How can a binder grip a surface where nonpolar side chains lie beside acidic groups and exposed loop backbone? It has to cover the first while offering the others a fair exchange for the water they lose. This is the problem that a DUF4440 domain-containing protein from Geodermatophilaceae poses for a nanobody (VHH).

Target sequence: MARSDIDALNQTFEQGLEKGDADMVASVYAPDARLFPPGSDVVEGSAIRDFWQGAIDSGMGGGLETESLEEHGDIAVEQGRYVLRAAGDVVERGKYVVVHRQQPDGTWRFGLDIWNSSDPSASPA

Starting nanobody: QLQLVESGGGLVQAGGSMRLSCAASRNIIHYVVGWHRQAPGKQRELVAKIVRDVTQYADSVKGRFTISRDNTKNTVYLQMNSLKVEDTAVYYCAATNFENWIEYWGQGTQVTVSS

All structures and outcomes here are predicted by computation, not measured in a laboratory. Numbering is sequential along each chain and follows no antibody scheme. Each trial edits the binding loops (CDR1, CDR2 and CDR3) of the best design so far, initially the starting nanobody, and is compared with that design.

## Trial 1

What happens when R52N+F98H removes a positive charge from CDR2 and makes a CDR3 ring more polar?

Result: Predicted affinity decreases sharply. Beforehand, binder Arg52 hydrogen-bonds to the target's Val91 backbone and forms a salt bridge with its Asp119, while binder Phe98 rests against target Leu84 and Glu92. The variant cannot be placed reliably. Losing the charge may matter, but either edit could be responsible.

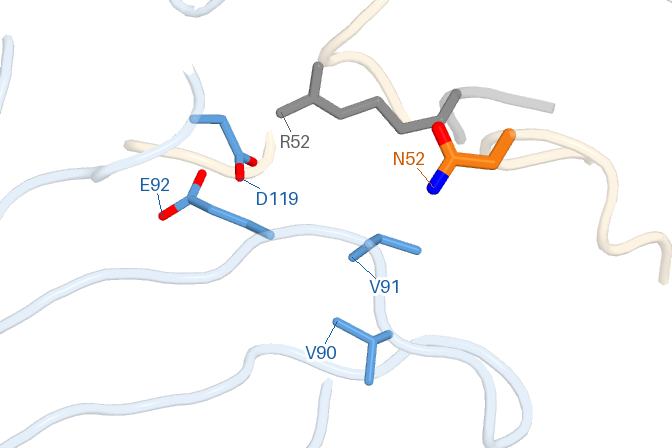
R52N, with the old side chain in gray, the new one in orange, and target Val91, Glu92 and Asp119 in blue. Each close-up shows one of several predicted models, with close polar atoms joined by dashes; the text counts only contacts that most of the models share.

## Trial 2

How does V54P+F98Y fare, with proline in CDR2 and a hydroxyl added in CDR3?

Result: It is inferior by the score. Binder Val54 originally lies against target Asp89 and Val91, and the variant's position is uncertain. Proline may distort the loop, or the hydroxyl may be unwelcome near target Leu84.

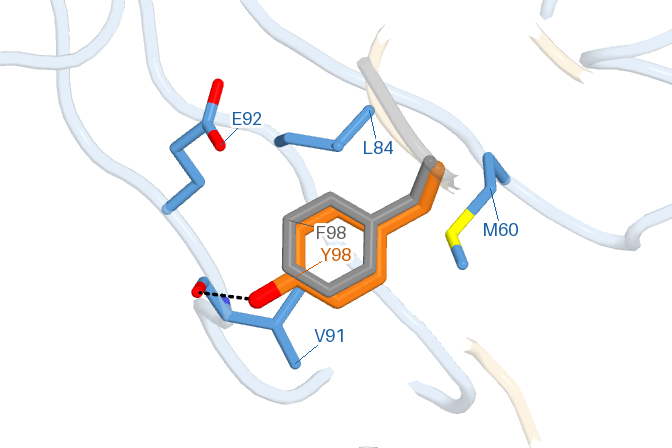
F98Y beside target Met60, Leu84, Val91 and Glu92.

## Trial 3

E99L+N100S makes one CDR3 residue nonpolar and shortens the next. What follows?

Result: Predicted affinity decreases greatly. In the starting design, binder Glu99 touches target Pro38 but sits near the like charge of target Glu92. Binder Asn100 hydrogen-bonds to the target backbone at Pro38 and Gly39. No dependable arrangement emerges for the variant; perhaps serine is too short to keep those bonds.

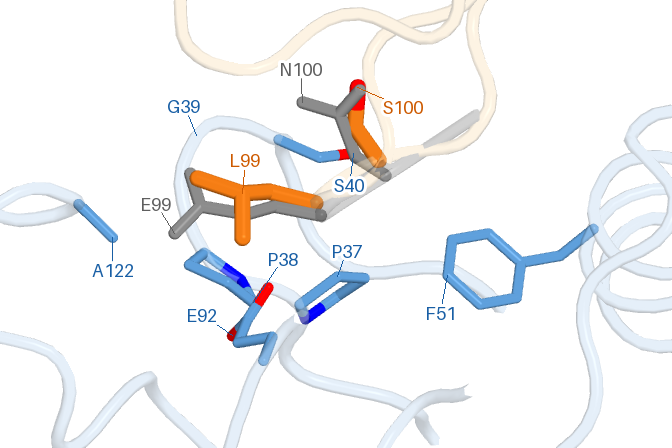
E99L+N100S near target Pro38, Gly39, Ser40 and Glu92.

## Trial 4

What does T96Q+E99D do by lengthening one CDR3 side chain and shortening another?

Result: The variant is inferior by the score. Binder Thr96 only grazes target Ser58, and aspartate at 99 retains the negative charge. With no trustworthy model of the new contacts, the cause stays open.

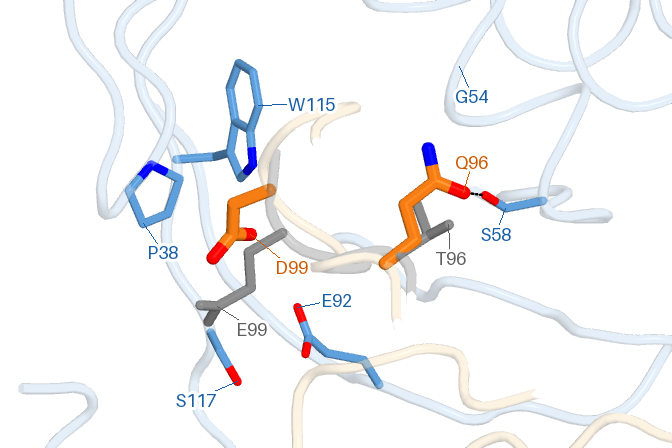
T96Q+E99D with target Pro38, Ser58 and Glu92.

## Trial 5

How does CDR2 respond to Q56P alone?

Result: Predicted affinity decreases. Binder Gln56 leans on target Ala87, whereas the proline variant has no clear placement. Proline restricts the backbone and lacks an amide hydrogen, so it may disturb the local shape.

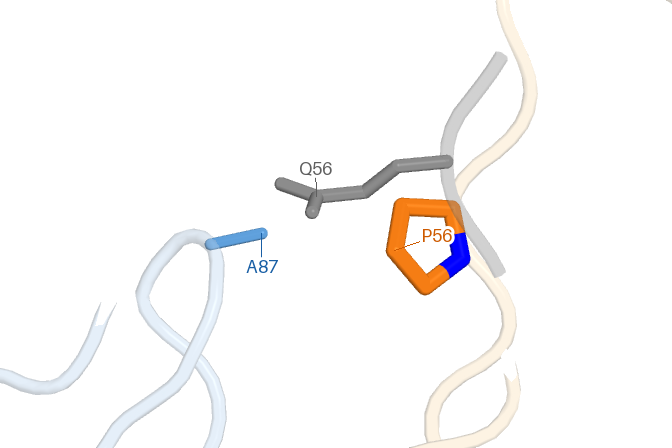
Q56P next to target Ala87.

## Trial 6

What comes of H30Y+N100Y, which puts tyrosine into both CDR1 and CDR3?

Result: The pair is far inferior by the score, and the starting nanobody remains the best design so far. Binder His30 has only marginal contacts to lose, while Asn100 has its hydrogen bonds to the target. A bulky ring at 100 is therefore a plausible cause, though the edits are not separated and the new geometry is unreliable.

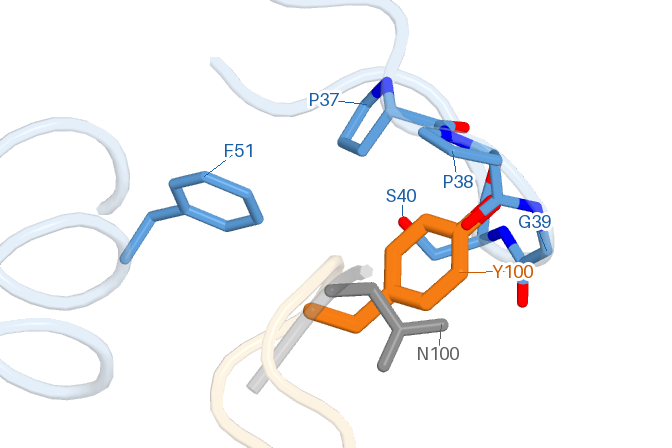
N100Y, laid onto the earlier design's pose, near target Pro38, Gly39 and Ser40.

## Trial 7

F98I trades an aromatic ring in CDR3 for a branched aliphatic side chain. Which does the site prefer?

Result: Predicted affinity increases greatly, and F98I is carried forward. Binder Ile98 keeps the contact with target Glu92 but gives up Leu84. Binder Val51 also loses target Ala86, and binder Asn100 loses target Ser40. Lost contacts do not explain a gain, although the smaller side chain may let the loops settle more comfortably.

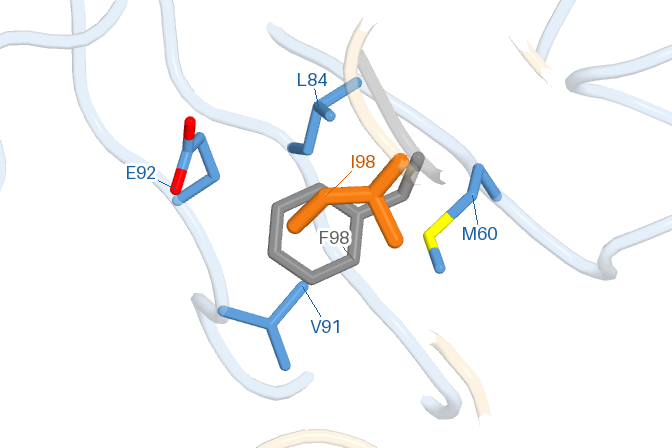
F98I among target Met60, Leu84, Val91 and Glu92.

## Trial 8

What is the effect of adding nonpolar bulk to CDR2 with V54F?

Result: It is inferior by the score. In the best design so far, binder Val54 meets target Ala86, Asp89 and Val91. Phenylalanine keeps Ala86 and reaches Ala87 but leaves the others, suggesting that the ring does not fit where valine sits.

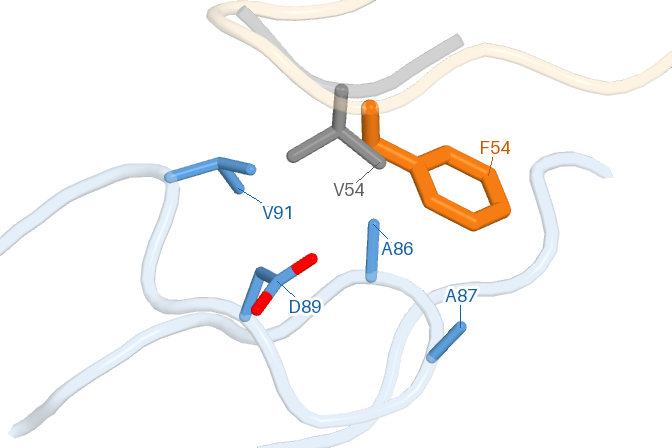
V54F with target Ala86, Ala87, Asp89 and Val91.

## Trial 9

V32I adds one carbon to a CDR1 side chain. How does it compare?

Result: Predicted affinity is essentially unchanged, and the edit is not kept. Binder Val32 just brushes target Met60, while isoleucine packs against both Ser58 and Met60. Extra contact here brings no evident benefit.

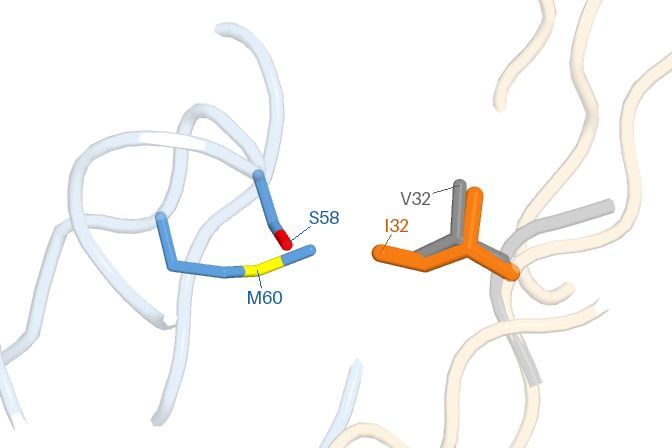
V32I beside target Ser58 and Met60.

## Trial 10

What happens when I29L moves a side-chain branch in CDR1?

Result: The designs are about level by the score, so Ile29 stays. Both isomers only skim target Ser121 and Ala122, which probably leaves little to distinguish their shapes.

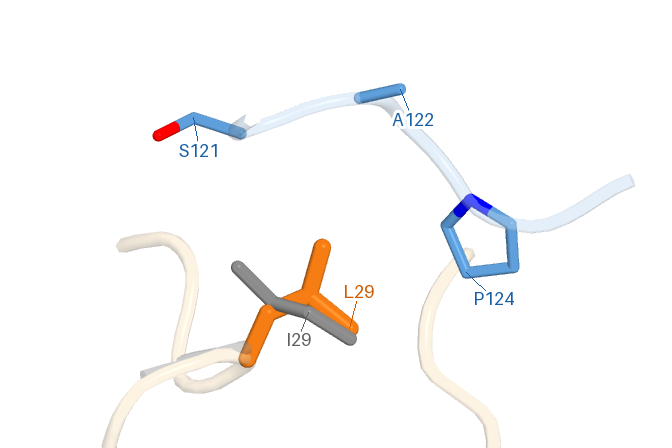
I29L near target Ser121, Ala122 and Pro124.

## Trial 11

R52T+E99K takes a positive charge out of CDR2 and puts one into CDR3. What is the net effect?

Result: Predicted affinity decreases steeply. Binder Arg52 by now forms salt bridges with target Glu92 and Asp119. Threonine still touches target Val91 but loses those bridges and the backbone hydrogen bond. Binder Lys99 keeps the contact with target Pro38 and ends the like-charge pairing, yet gains no salt bridge. Losing arginine is the likelier cause, though it is not tested alone.

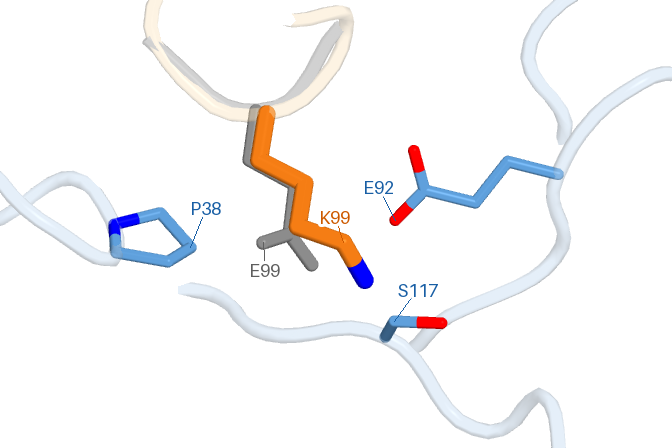
E99K with target Pro38, Glu92 and Ser117.

## Trial 12

How does H30K fare, replacing a CDR1 ring with a long, flexible amine?

Result: It is superior by the score and joins the best design so far. Where histidine makes only glancing contacts, binder Lys30 forms a salt bridge with target Glu92, hydrogen-bonds to Ser117 and the Asp119 backbone, and lies along Ser121. Its reach and charge appear well suited to this cluster of oxygen atoms.

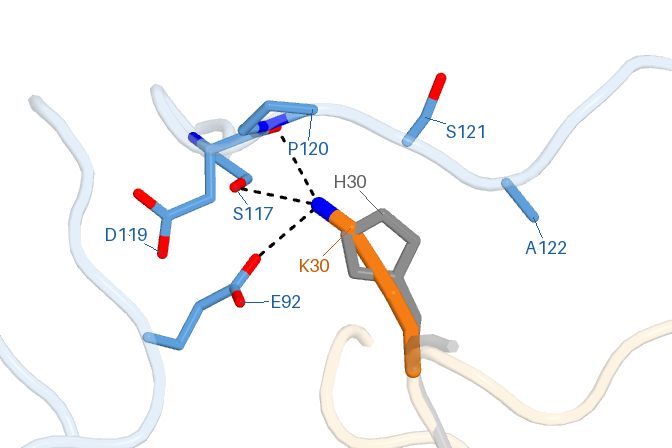
H30K among target Glu92, Ser117, Asp119 and Ser121.

## Trial 13

What follows when K49L makes a charged CDR2 residue nonpolar?

Result: Predicted affinity holds about steady, and Lys49 is retained. The lysine hydrogen-bonds to the backbone of target Ser58, which leucine scarcely reaches. That bond may be worth little more than the bonds to water it replaces.

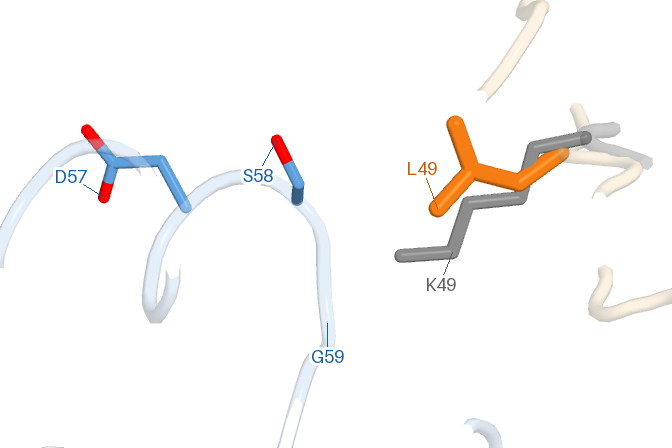
K49L beside target Asp57, Ser58 and Gly59.

## Trial 14

E99Q turns a CDR3 acid into an amide of similar size. What does that do?

Result: The variant is comparable by the score and is not adopted. Binder Gln99 still touches target Pro38 and removes the like charge near target Glu92, while binder Gln56 loses target Ala87. The repulsion may be mild, or the changes may cancel.

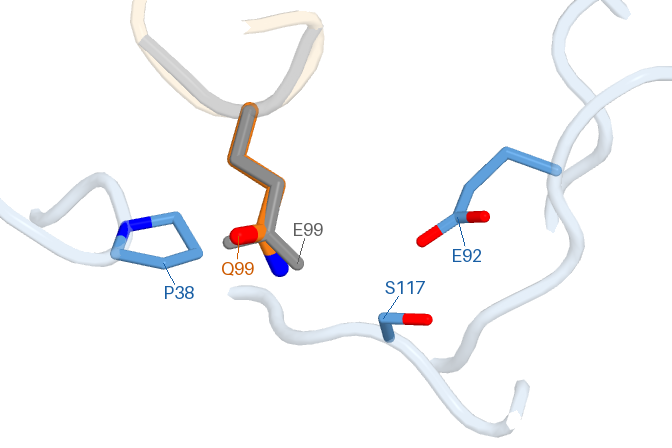
E99Q near target Pro38, Glu92 and Ser117.

## Trial 15

How does N100I fare, exchanging a CDR3 amide for a hydrocarbon?

Result: Predicted affinity decreases sharply. An isoleucine side chain cannot reproduce the hydrogen bonds from binder Asn100 to target Pro38 and Gly39, and the variant finds no convincing position. This single edit supports the idea that replacing Asn100 also hurts in trials 3 and 6.

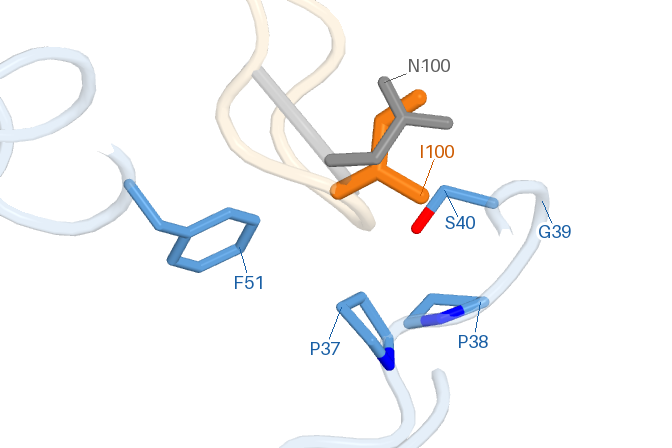
N100I with target Pro38, Gly39, Ser40 and Phe51.

## Trial 16

What happens when W101L puts a smaller nonpolar side chain into CDR3?

Result: It is far inferior by the score. Binder Trp101 spans the target's helical residues Phe51, Gly54, Ala55 and Ser58, along with Met60 and Leu84. Leucine reaches only Phe51, Gly54 and Ala55, probably leaving too much of this largely nonpolar patch uncovered.

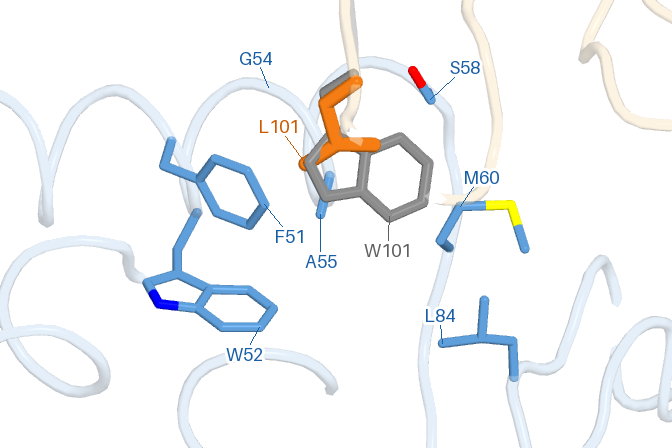
W101L against target Phe51, Gly54, Ala55, Ser58, Met60 and Leu84.

## Trial 17

And what of W101Y, with a phenol ring at the same position?

Result: Predicted affinity is about the same, and Trp101 stays. Tyrosine preserves the tryptophan's target contacts except Leu84. Set beside leucine, this suggests that a broad aromatic face reaching target Ser58 and Met60 matters more than touching Leu84.

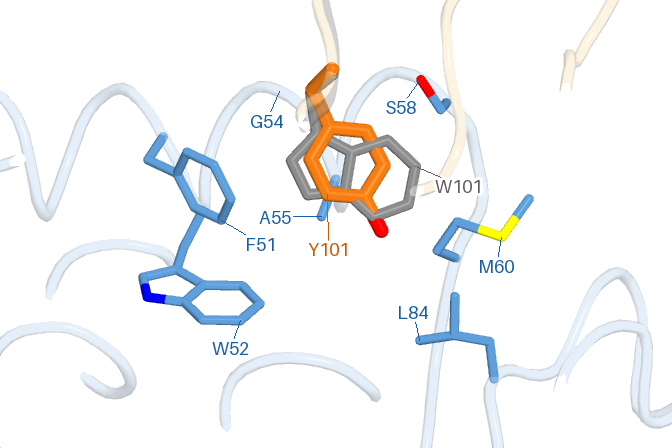
W101Y against target Phe51, Ser58, Met60 and Leu84.

## Trial 18

Q56M+I98F places methionine in CDR2 and returns phenylalanine to CDR3. How does the pair compare?

Result: It is inferior by the score. Binder Met56 loses target Ala87 and finds no lasting partner. Binder Phe98 adds target Met60 and Leu84 to the Glu92 contact, and binder Asn100 regains target Ser40. Trial 7 points to phenylalanine as the likely liability despite its wider contacts, although methionine may contribute.

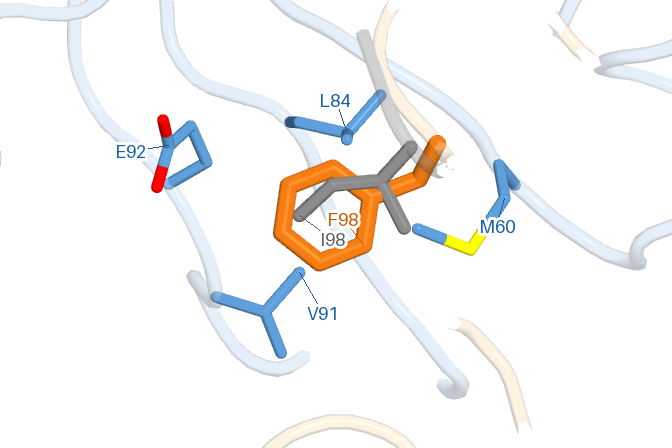
I98F among target Met60, Leu84, Val91 and Glu92.

## Trial 19

What does Q56E+I102K do by adding an acid to CDR2 and a base to CDR3?

Result: Predicted affinity increases, and both edits are kept. Binder Glu56 gives up target Ala87 and makes no consistent contact. Binder Lys102 hydrogen-bonds to the backbone of target Gly39, which isoleucine hardly meets. The new bond is a plausible source of the gain, but neither edit is tested alone.

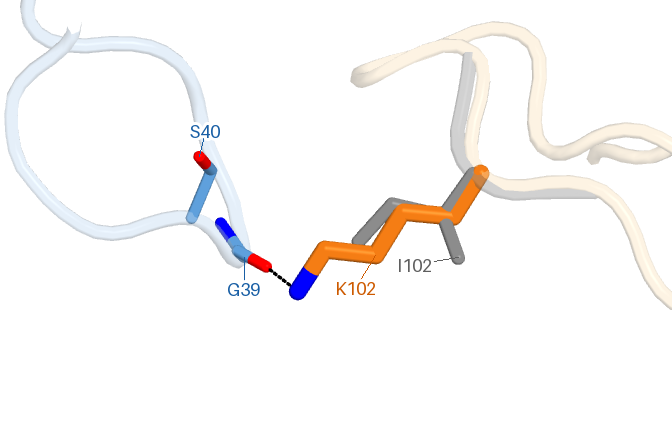
I102K beside target Gly39 and Ser40.

## What the target wants

The best design overall carries H30K+Q56E+F98I+I102K. It is far superior to the starting nanobody by the score, and its interface is modelled with confidence.

Final sequence: QLQLVESGGGLVQAGGSMRLSCAASRNIIKYVVGWHRQAPGKQRELVAKIVRDVTEYADSVKGRFTISRDNTKNTVYLQMNSLKVEDTAVYYCAATNIENWKEYWGQGTQVTVSS

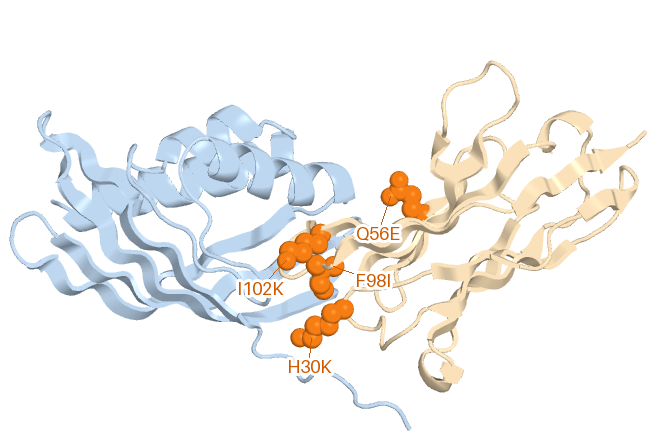
The whole final complex, with the target in pale blue, the binder in pale orange and side chains that differ from the start as orange spheres.

The predictions favor a broad aromatic side chain, tryptophan or tyrosine, at binder position 101 to cover the target's helix and Met60. They favor long, positively charged side chains facing the acidic region around target Glu92: binder Lys30 and Arg52 both form salt bridges to it in the final model, and both hydrogen-bond to target backbone. The target loop at Pro38 and Gly39 is best met by hydrogen-bond donors, namely binder Asn100 and probably Lys102.

Compact, branched side chains are preferred at binder positions 98 and 54, where isoleucine and valine respectively do better than phenylalanine. Binder positions 29, 32, 49 and 99 tolerate the single edits tried, and position 56 appears not to need a target contact.

The predictions argue against replacing binder Asn100, shrinking Trp101 to leucine or putting rings at 54 and 98. They also disfavor proline at 56 and, on the evidence of paired edits only, proline at 54 and a short, neutral side chain in place of Arg52.